# Reading a minibinder's interface with an Ig-like domain

The starting design is a 71-residue minibinder that lays two helices across the strands and loops of its target, an Ig-like domain-containing protein from Sauria.

Starting design: GEESEEELSEEKLREARKGREDFMKDIRENKRRILRNNPGDPEKAERFRRFLRALERSYMRDYREYLRRLQ

Target: MGACRAGVVEVQRSVTAVLGQDVVLPCRYRAQEQEHVVQVTWLKRGPAGSSAEVAVLNREHGEHVQEPYAGRVMRREGGPLEDGAIVLRNAVQGDEGDYECHLITFPMGSFEGRLTLKVLGECRGRG

Folding the sequences together gives this model.
Amino acid sequence: MGACRAGVVEVQRSVTAVLGQDVVLPCRYRAQEQEHVVQVTWLKRGPAGSSAEVAVLNREHGEHVQEPYAGRVMRREGGPLEDGAIVLRNAVQGDEGDYECHLITFPMGSFEGRLTLKVLGECRGRG
Amino acid sequence: GEESEEELSEEKLREARKGREDFMKDIRENKRRILRNNPGDPEKAERFRRFLRALERSYMRDYREYLRRLQ
Repeated sequence: MGACRAGVVEVQRSVTAVLGQDVVLPCRYRAQEQEHVVQVTWLKRGPAGSSAEVAVLNREHGEHVQEPYAGRVMRREGGPLEDGAIVLRNAVQGDEGDYECHLITFPMGSFEGRLTLKVLGECRGRG
Repeated sequence: GEESEEELSEEKLREARKGREDFMKDIRENKRRILRNNPGDPEKAERFRRFLRALERSYMRDYREYLRRLQ
């Protein structure tokens, strides 16, 4: 039984994407005075309990997106990393699964938010 | 009332020490991931190592300053 700190990391527990559409994976840290986010790492749960990096957002070194997601992942908004949400573009069925945003904060340490992404098989585009 | 400010500072000190411990654990985990995720690409691995050293250095500098202000 894992306990997350209440109200520290804000994510939607379940996010739904439509196949072929963009989707936001939210992750927000409610920083108190003198706190800030140093790095956000987005992970997707893989086989055998492993986790694969999707993207790393770093205050000093910018963003690094791993090859399977290159060109498909970007930060939703610029500015402080307390809003660590990303956009996953052009959702495919293989994107479905469990994601985690892992935050390195100063001075409080690391925190995690978890969400599940479902991908609906129907894409309704007109024009 | 006259609540002790020393008790609040000690609590913040304990929180910051735990935060430092979490940070160091994360750094070790990131070093392991770099090795796993970049077999055969030493230039990419070295860029990530330099990044992690810089991150560690700046975090520890801020941590020491934070402790100084609490004391």

On the binder's first helix, Glu15 meets target Met108, Asp22 meets Gly109 and Ser110, Phe23 and Asp26 rest on Ile104, and Arg33 pairs with Glu53. On the second, Phe51 touches target Asn58 and His61, while Tyr59, Asp62 and Tyr66 gather around Phe106.

All structures and binding outcomes here are computed, with none measured. Each variant is made from the best design so far and compared with it.

## Glu15Phe + Phe51Leu + Ser58Arg

Binder Glu15 rests on target Met108, Phe51 on Asn58 and His61, and Ser58 grazes Glu60. What is the predicted consequence of replacing all three?

Reduced binding. No reliable pose emerges. Leucine may cover less surface than the ring it replaces, but the substitutions cannot be judged separately.

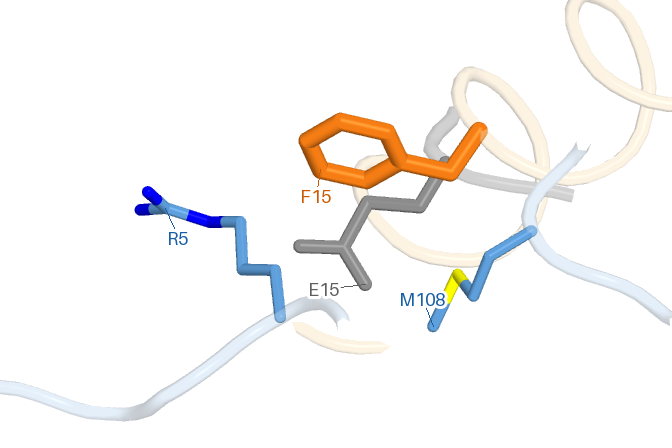
Glu15Phe near target Arg5 and Met108, with the old side chain gray, the new one orange and target residues blue. These views use one predicted model apiece and draw its polar contacts as dashes; only those that persist from model to model count as bonds in the text.

## Tyr59Phe

Binder Tyr59 lies against target Phe106 and hydrogen-bonds to the Thr105 backbone. Does removing its hydroxyl improve predicted binding?

No, it makes binding worse. The complex can no longer be modelled with confidence. Since phenylalanine keeps the ring, the polar tip seems to matter.

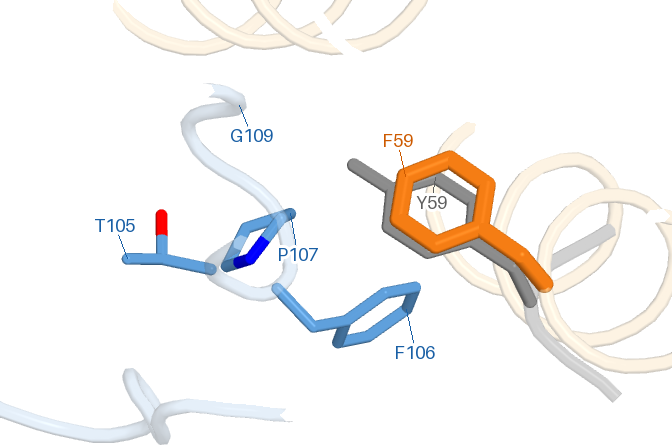
Tyr59Phe with target Thr105, Phe106 and Pro107.

## Lys18Glu + Phe23Glu + Phe48His

Binder Lys18 has no lasting target contact, Phe23 sits on target Ile104, and Phe48 brushes His64. Is this variant predicted to enhance affinity, reduce it or leave it alone?

Reduce it, sharply. Its placement becomes uncertain. A carboxylate against nonpolar Ile104 is a plausible cause, though the other substitutions may contribute.

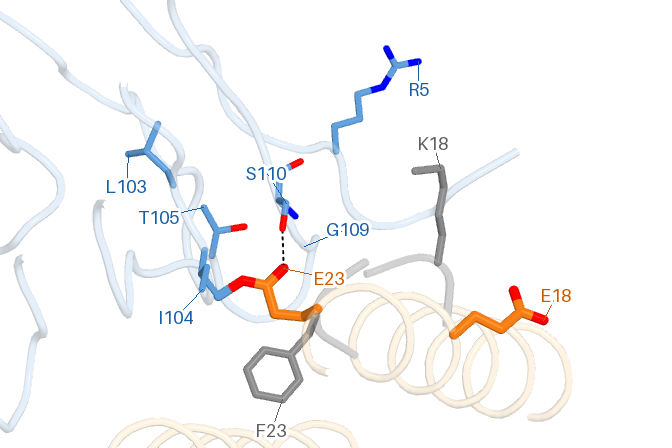
Phe23Glu and Lys18Glu with target Arg5, Ile104 and Ser110.

## Glu15Tyr

Binder Glu15 leans on target Met108. How does a tyrosine here affect modelled binding?

Binding is essentially unaltered. Tyr15 also leans on Met108, suggesting that either side chain supplies enough surface. Binder Lys44 gains a salt bridge to Glu67 and Ser58 a hydrogen bond to His61, while Asp26 and Tyr59 lose their bonds to Ser110 and Thr105. Glu15 stays.

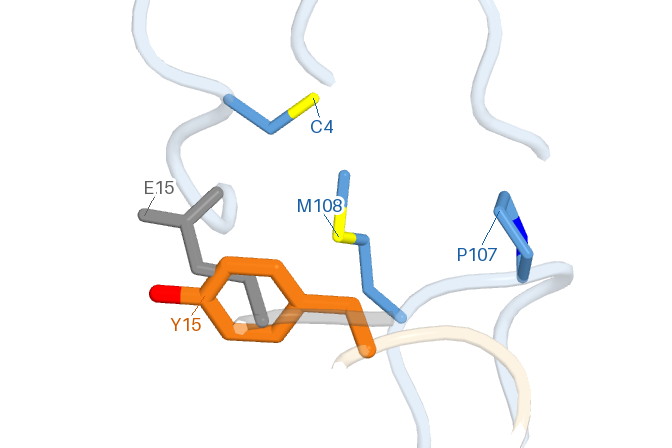
Glu15Tyr with target Pro107 and Met108.

## Asn30Asp

Binder Asn30 only skims target Glu53. Does aspartate improve predicted binding?

No, it is roughly neutral. Asp30 skims Gln39 instead, probably too lightly for its charge to matter. Binder Tyr59 again loses its Thr105 bond without evident cost, so that bond alone is unlikely to explain the Tyr59Phe result. Asn30 stays.

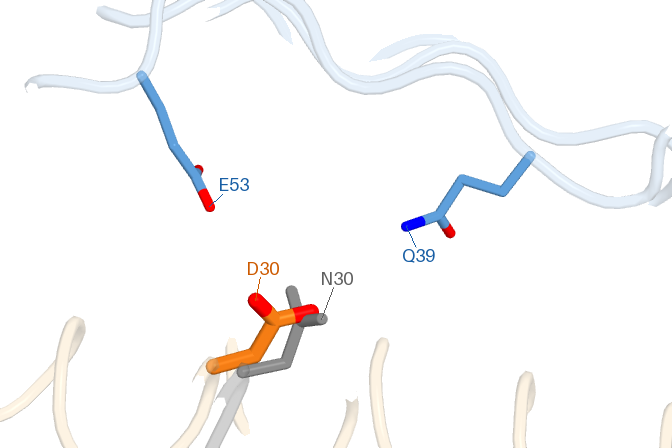
Asn30Asp with target Gln39 and Glu53.

## Tyr59Asp

Binder Tyr59 still contacts target Phe106 and the Thr105 backbone. Is aspartate expected to be affinity-enhancing, affinity-reducing or neutral?

Strongly affinity-reducing. No dependable pose is found. Losing the ring and placing a charge beside Phe106 probably explains why this fares worse than phenylalanine.

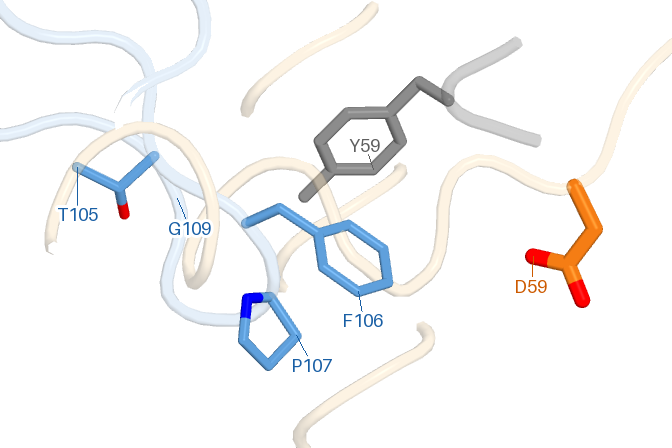
Tyr59Asp, laid onto the earlier design's pose, with target Thr105 and Phe106.

## Gly19Ile + Tyr59Leu + Asp62Ile

Binder Gly19 lies lightly against target Pro107, Met108 and Gly109. Tyr59 and Asp62 both touch Phe106, and Tyr59 bonds to Thr105. What do three aliphatic replacements do to predicted binding?

They reduce it greatly. The binder has no convincing placement. Isoleucine may crowd the space glycine leaves, and leucine lacks tyrosine's ring and hydroxyl, but neither effect is isolated.

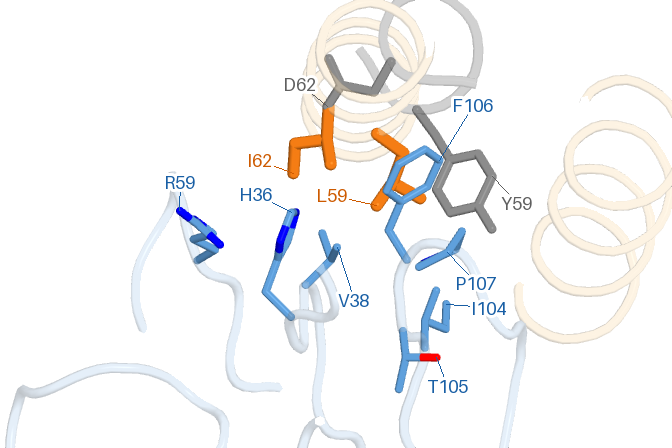
Tyr59Leu and Asp62Ile with target Val38, Thr105 and Phe106.

## Phe23Pro + Phe51Tyr + Tyr66Arg

Binder Phe23 covers target Ile104, Phe51 meets Asn58 and His61, and Tyr66 meets Phe106 and Pro107. Does this variant improve computed binding?

No, it makes binding much worse. The pose is unresolved. Proline could disrupt the first helix and arginine removes an aromatic contact, so little can be inferred about Tyr51 itself.

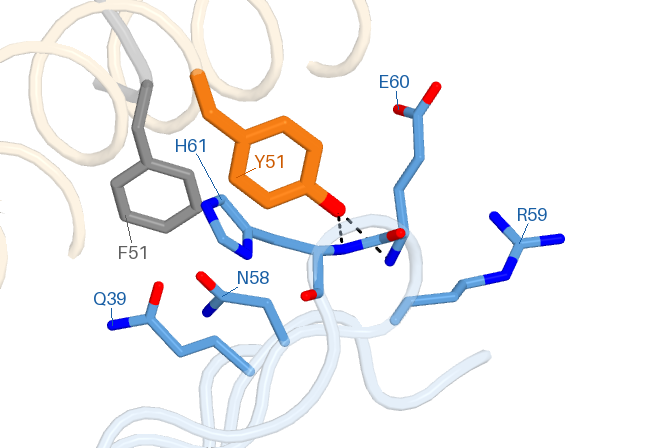
Phe51Tyr with target Asn58, Glu60 and His61.

## Glu15Tyr + Tyr59Asn + Tyr63Glu

Binder Glu15 touches target Met108, Tyr59 engages Thr105 and Phe106, and Tyr63 just reaches Phe106. Does predicted affinity rise, fall or hold?

It falls steeply. No trustworthy pose remains. Glu15Tyr was neutral alone, so the likelier cause is the loss of one or both rings near Phe106.

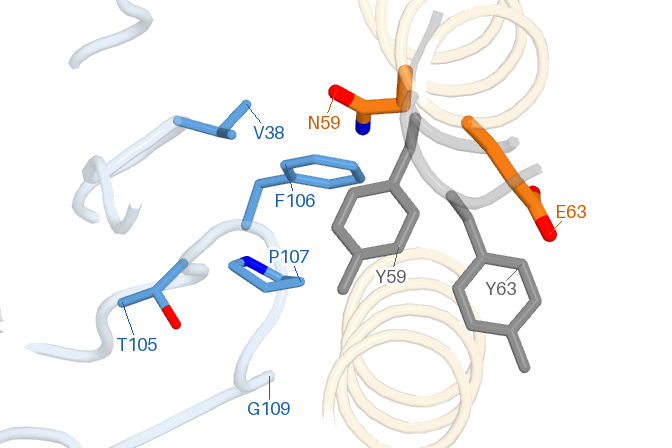
Tyr59Asn and Tyr63Glu with target Val38, Thr105 and Phe106.

## Ile27Asn

Binder Ile27, on the first helix, makes no consistent target contact. What is the predicted consequence of asparagine here?

Enhanced binding, making this the best design so far. Asn27 makes no consistent contact either. Binder Ser58 gains a hydrogen bond to His61, while Phe51 leaves Asn58, and Asp26 and Tyr59 lose their bonds to Ser110 and Thr105. These contacts do not explain the gain.

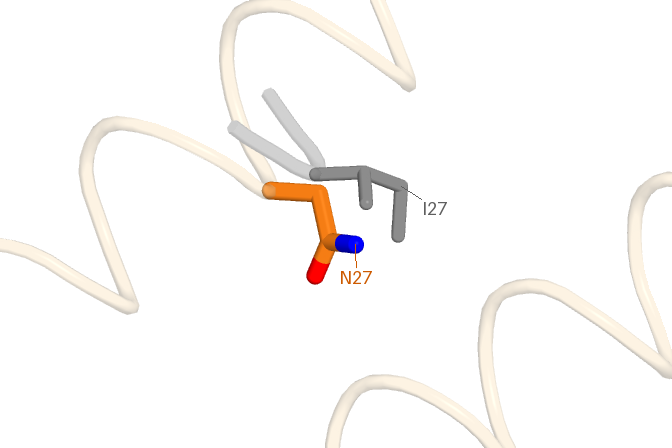
Ile27Asn, with no target residue close enough to draw.

## Ser58Tyr

Binder Ser58 now hydrogen-bonds to target Glu60 and His61. Does tyrosine improve modelled binding?

No, it makes binding far worse. The binder cannot be placed reliably. Tyrosine holds its hydroxyl much farther from the helix, and this loop probably needs a small neighbour. That would also fit the earlier variant containing Ser58Arg.

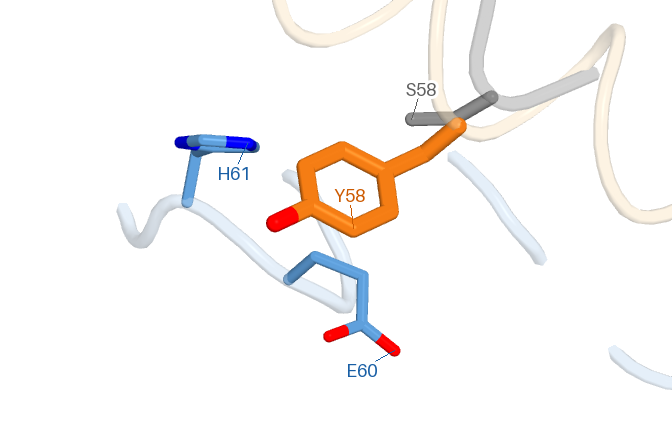
Ser58Tyr with target Glu60 and His61.

## Arg33Ser

Binder Arg33 at this stage lies against target Leu43 and Glu53. Is serine predicted to be affinity-enhancing, affinity-reducing or neutral?

Affinity-enhancing, and it is carried forward. Ser33 gives up the packing and hydrogen-bonds to Glu53. A short donor may serve better than an arginine that, in this pose, forms no salt bridge.

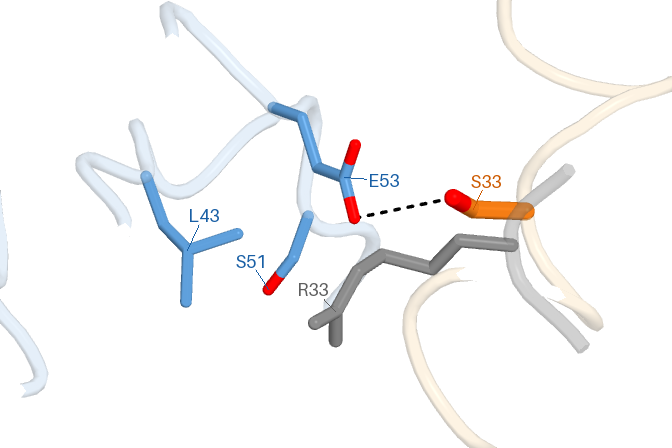
Arg33Ser with target Leu43, Ser51 and Glu53.

## Lys44Arg

Binder Lys44, early in the second helix, rests on target Glu67 and forms a salt bridge with it. How does arginine change predicted binding?

It enhances binding, and joins the best design so far. Arg44 lacks that salt bridge but lies against His64 and Glu67 and hydrogen-bonds to the Val65 backbone. Binder Asn37 gains a backbone-to-backbone bond with Glu67, Asn38 bonds to Gln66, and Asp26 trades Ile104 packing for a bond to His102. Arginine's broad tip may anchor the binder along this edge of the target.

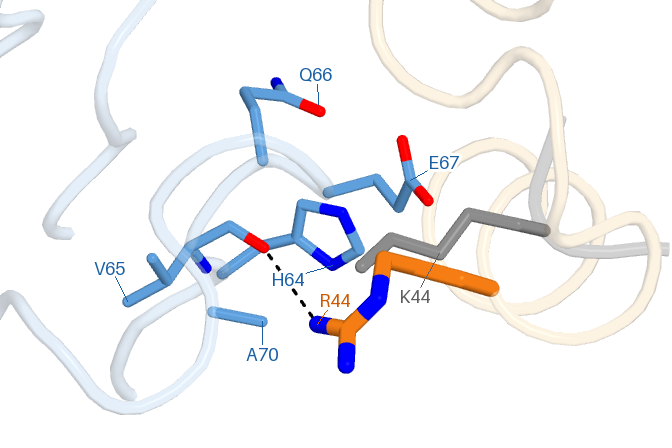
Lys44Arg with target His64, Val65, Gln66 and Glu67.

## Asp22Val

Binder Asp22 sits on target Gly109 and Ser110, hydrogen-bonding to Ser110's side chain and backbone. Does valine improve predicted binding?

No, it is roughly neutral. Val22 hardly reaches Ser110, and binder Asp26 shifts from His102 back to Ile104. The lost bonds may be worth little, perhaps because water competes for them. Asp22 stays.

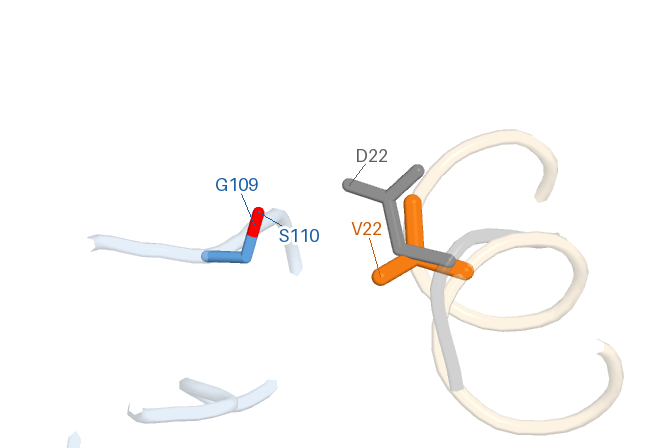
Asp22Val with target Gly109 and Ser110.

## Asn30Ser + Ser33Arg + Leu55Ala

Binder Asn30 brushes target Gln39, Glu53 and Val56, Ser33 now only grazes Glu53, and Leu55 presses on Asn58 and His61. Does computed affinity rise, fall or hold?

It rises, and all three substitutions are kept. Ser30 hydrogen-bonds to Glu53, the restored Arg33 forms a salt bridge with it, and Ala55 skims Gln39, Asn58 and His61. Binder Asn27 now bonds to Gln39, the Gly40 backbone bonds to Glu67, and Asp26 regains Ile104.

Smaller side chains at 30 and 55 may let the helices settle closer, though no substitution can take sole credit. Arginine's value at 33 seems to depend on its surroundings.

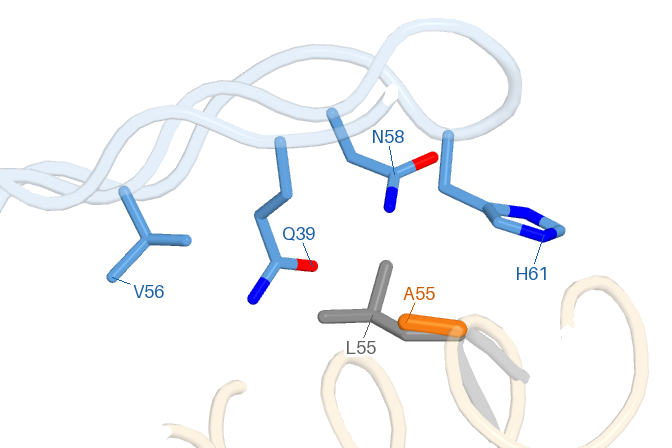
Leu55Ala with target Gln39, Val56, Asn58 and His61.

## Asp26Leu

Binder Asp26 rests on target Ile104. What is the predicted consequence of a nonpolar leucine here?

Binding is about the same. Leu26 covers His102 and Ile104, binder Arg44 gains a salt bridge to Glu67, and Phe48 reaches Glu53. However, Asn37 loses its hold on Glu53 and Gln66, so gains and losses may cancel. Asp26 stays.

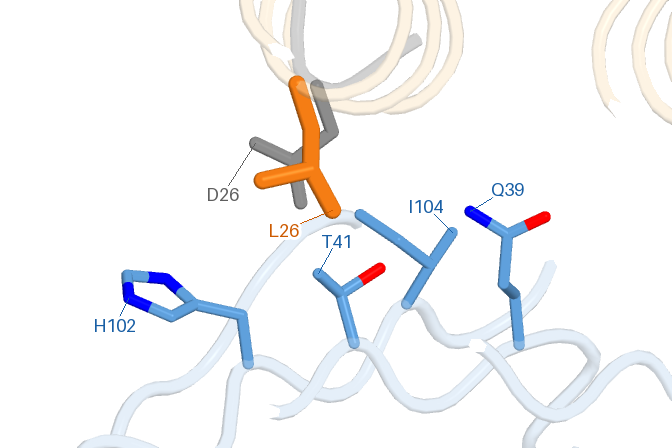
Asp26Leu with target His102 and Ile104.

## Glu3Leu

Binder Glu3, near the N-terminus, has no regular target contact. Does leucine improve modelled binding?

No, it makes little difference. Leu3 also stays clear of the target, which probably explains the result, although binder Asn37 loses its bond to the Glu53 backbone. Glu3 stays.

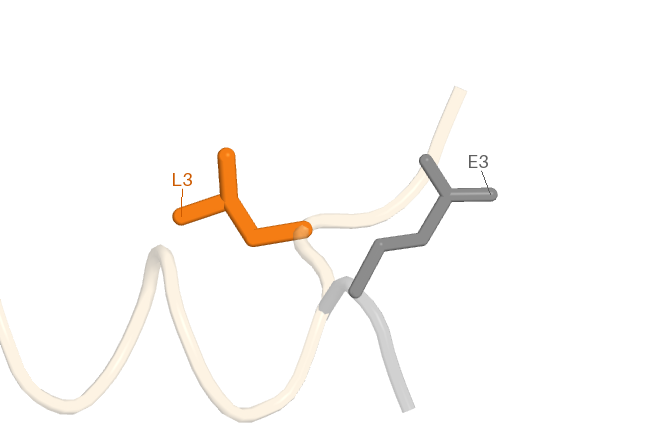
Glu3Leu, with the old binder laid onto the new pose and no target residue close enough to draw.

## Asn37Gln

Binder Asn37 touches target Glu53 and Gln66, bonds to the Glu53 backbone, and shares a backbone-to-backbone bond with Glu67. Is glutamine predicted to be affinity-enhancing, affinity-reducing or neutral?

Approximately neutral. Gln37 keeps the Glu53 bond and lies against Ala52 and Glu53, but lets go of Gln66 and Glu67. Binder Arg33 gains a bond to the Ser51 backbone, while Asn38 leaves Glu67 and Asp26 leaves Ile104. The longer amide seems to exchange one set of contacts for a comparable one. Asn37 stays.

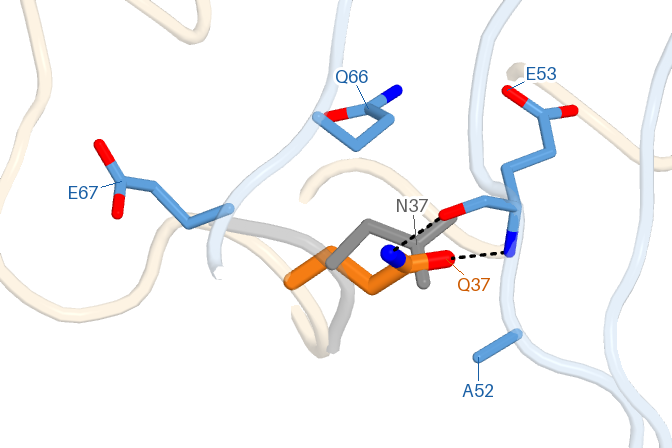
Asn37Gln with target Ala52, Glu53, Gln66 and Glu67.

## What this target wants from a binder

The best design overall carries Ile27Asn + Asn30Ser + Lys44Arg + Leu55Ala, with Arg33 restored. It is predicted to bind far better than the start, with a confidently modelled interface.

Final design: GEESEEELSEEKLREARKGREDFMKDNRESKRRILRNNPGDPERAERFRRFLRAAERSYMRDYREYLRRLQ

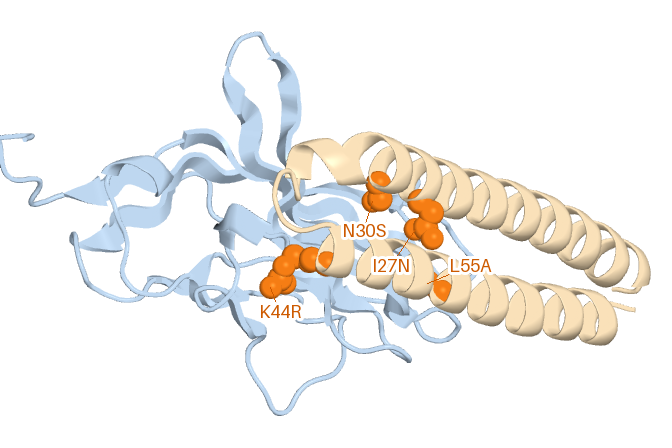
The final complex, with the target pale blue, the binder pale orange and side chains that differ from the start as orange spheres.

The predictions favor aromatic cover on the target's nonpolar patches. Binder Phe23 sits on Ile104, Tyr59 on Val38 and Phe106, and Tyr66 on Phe106 and Pro107, while Phe48 and Phe51 cover Val56 and His64. Only Tyr59 among these is tested alone, and even phenylalanine is a poorer fit there.

Around those rings, the predictions favor polar partners: binder Asn27 for target Gln39, Ser30 and Arg33 for Glu53, and Arg44, Asn37 and Asn38 along Val65 to Glu67. Beside the loop bearing Glu60 and His61, they favor small side chains: serine at binder position 58 and, less certainly, alanine at 55.

They argue against replacing Tyr59, adding bulk at 58 and, on evidence from combined substitutions, putting charge or proline at 23. The single nonpolar or aromatic substitutions tried at binder positions 3, 15, 22 and 26 are tolerated but bring no predicted gain.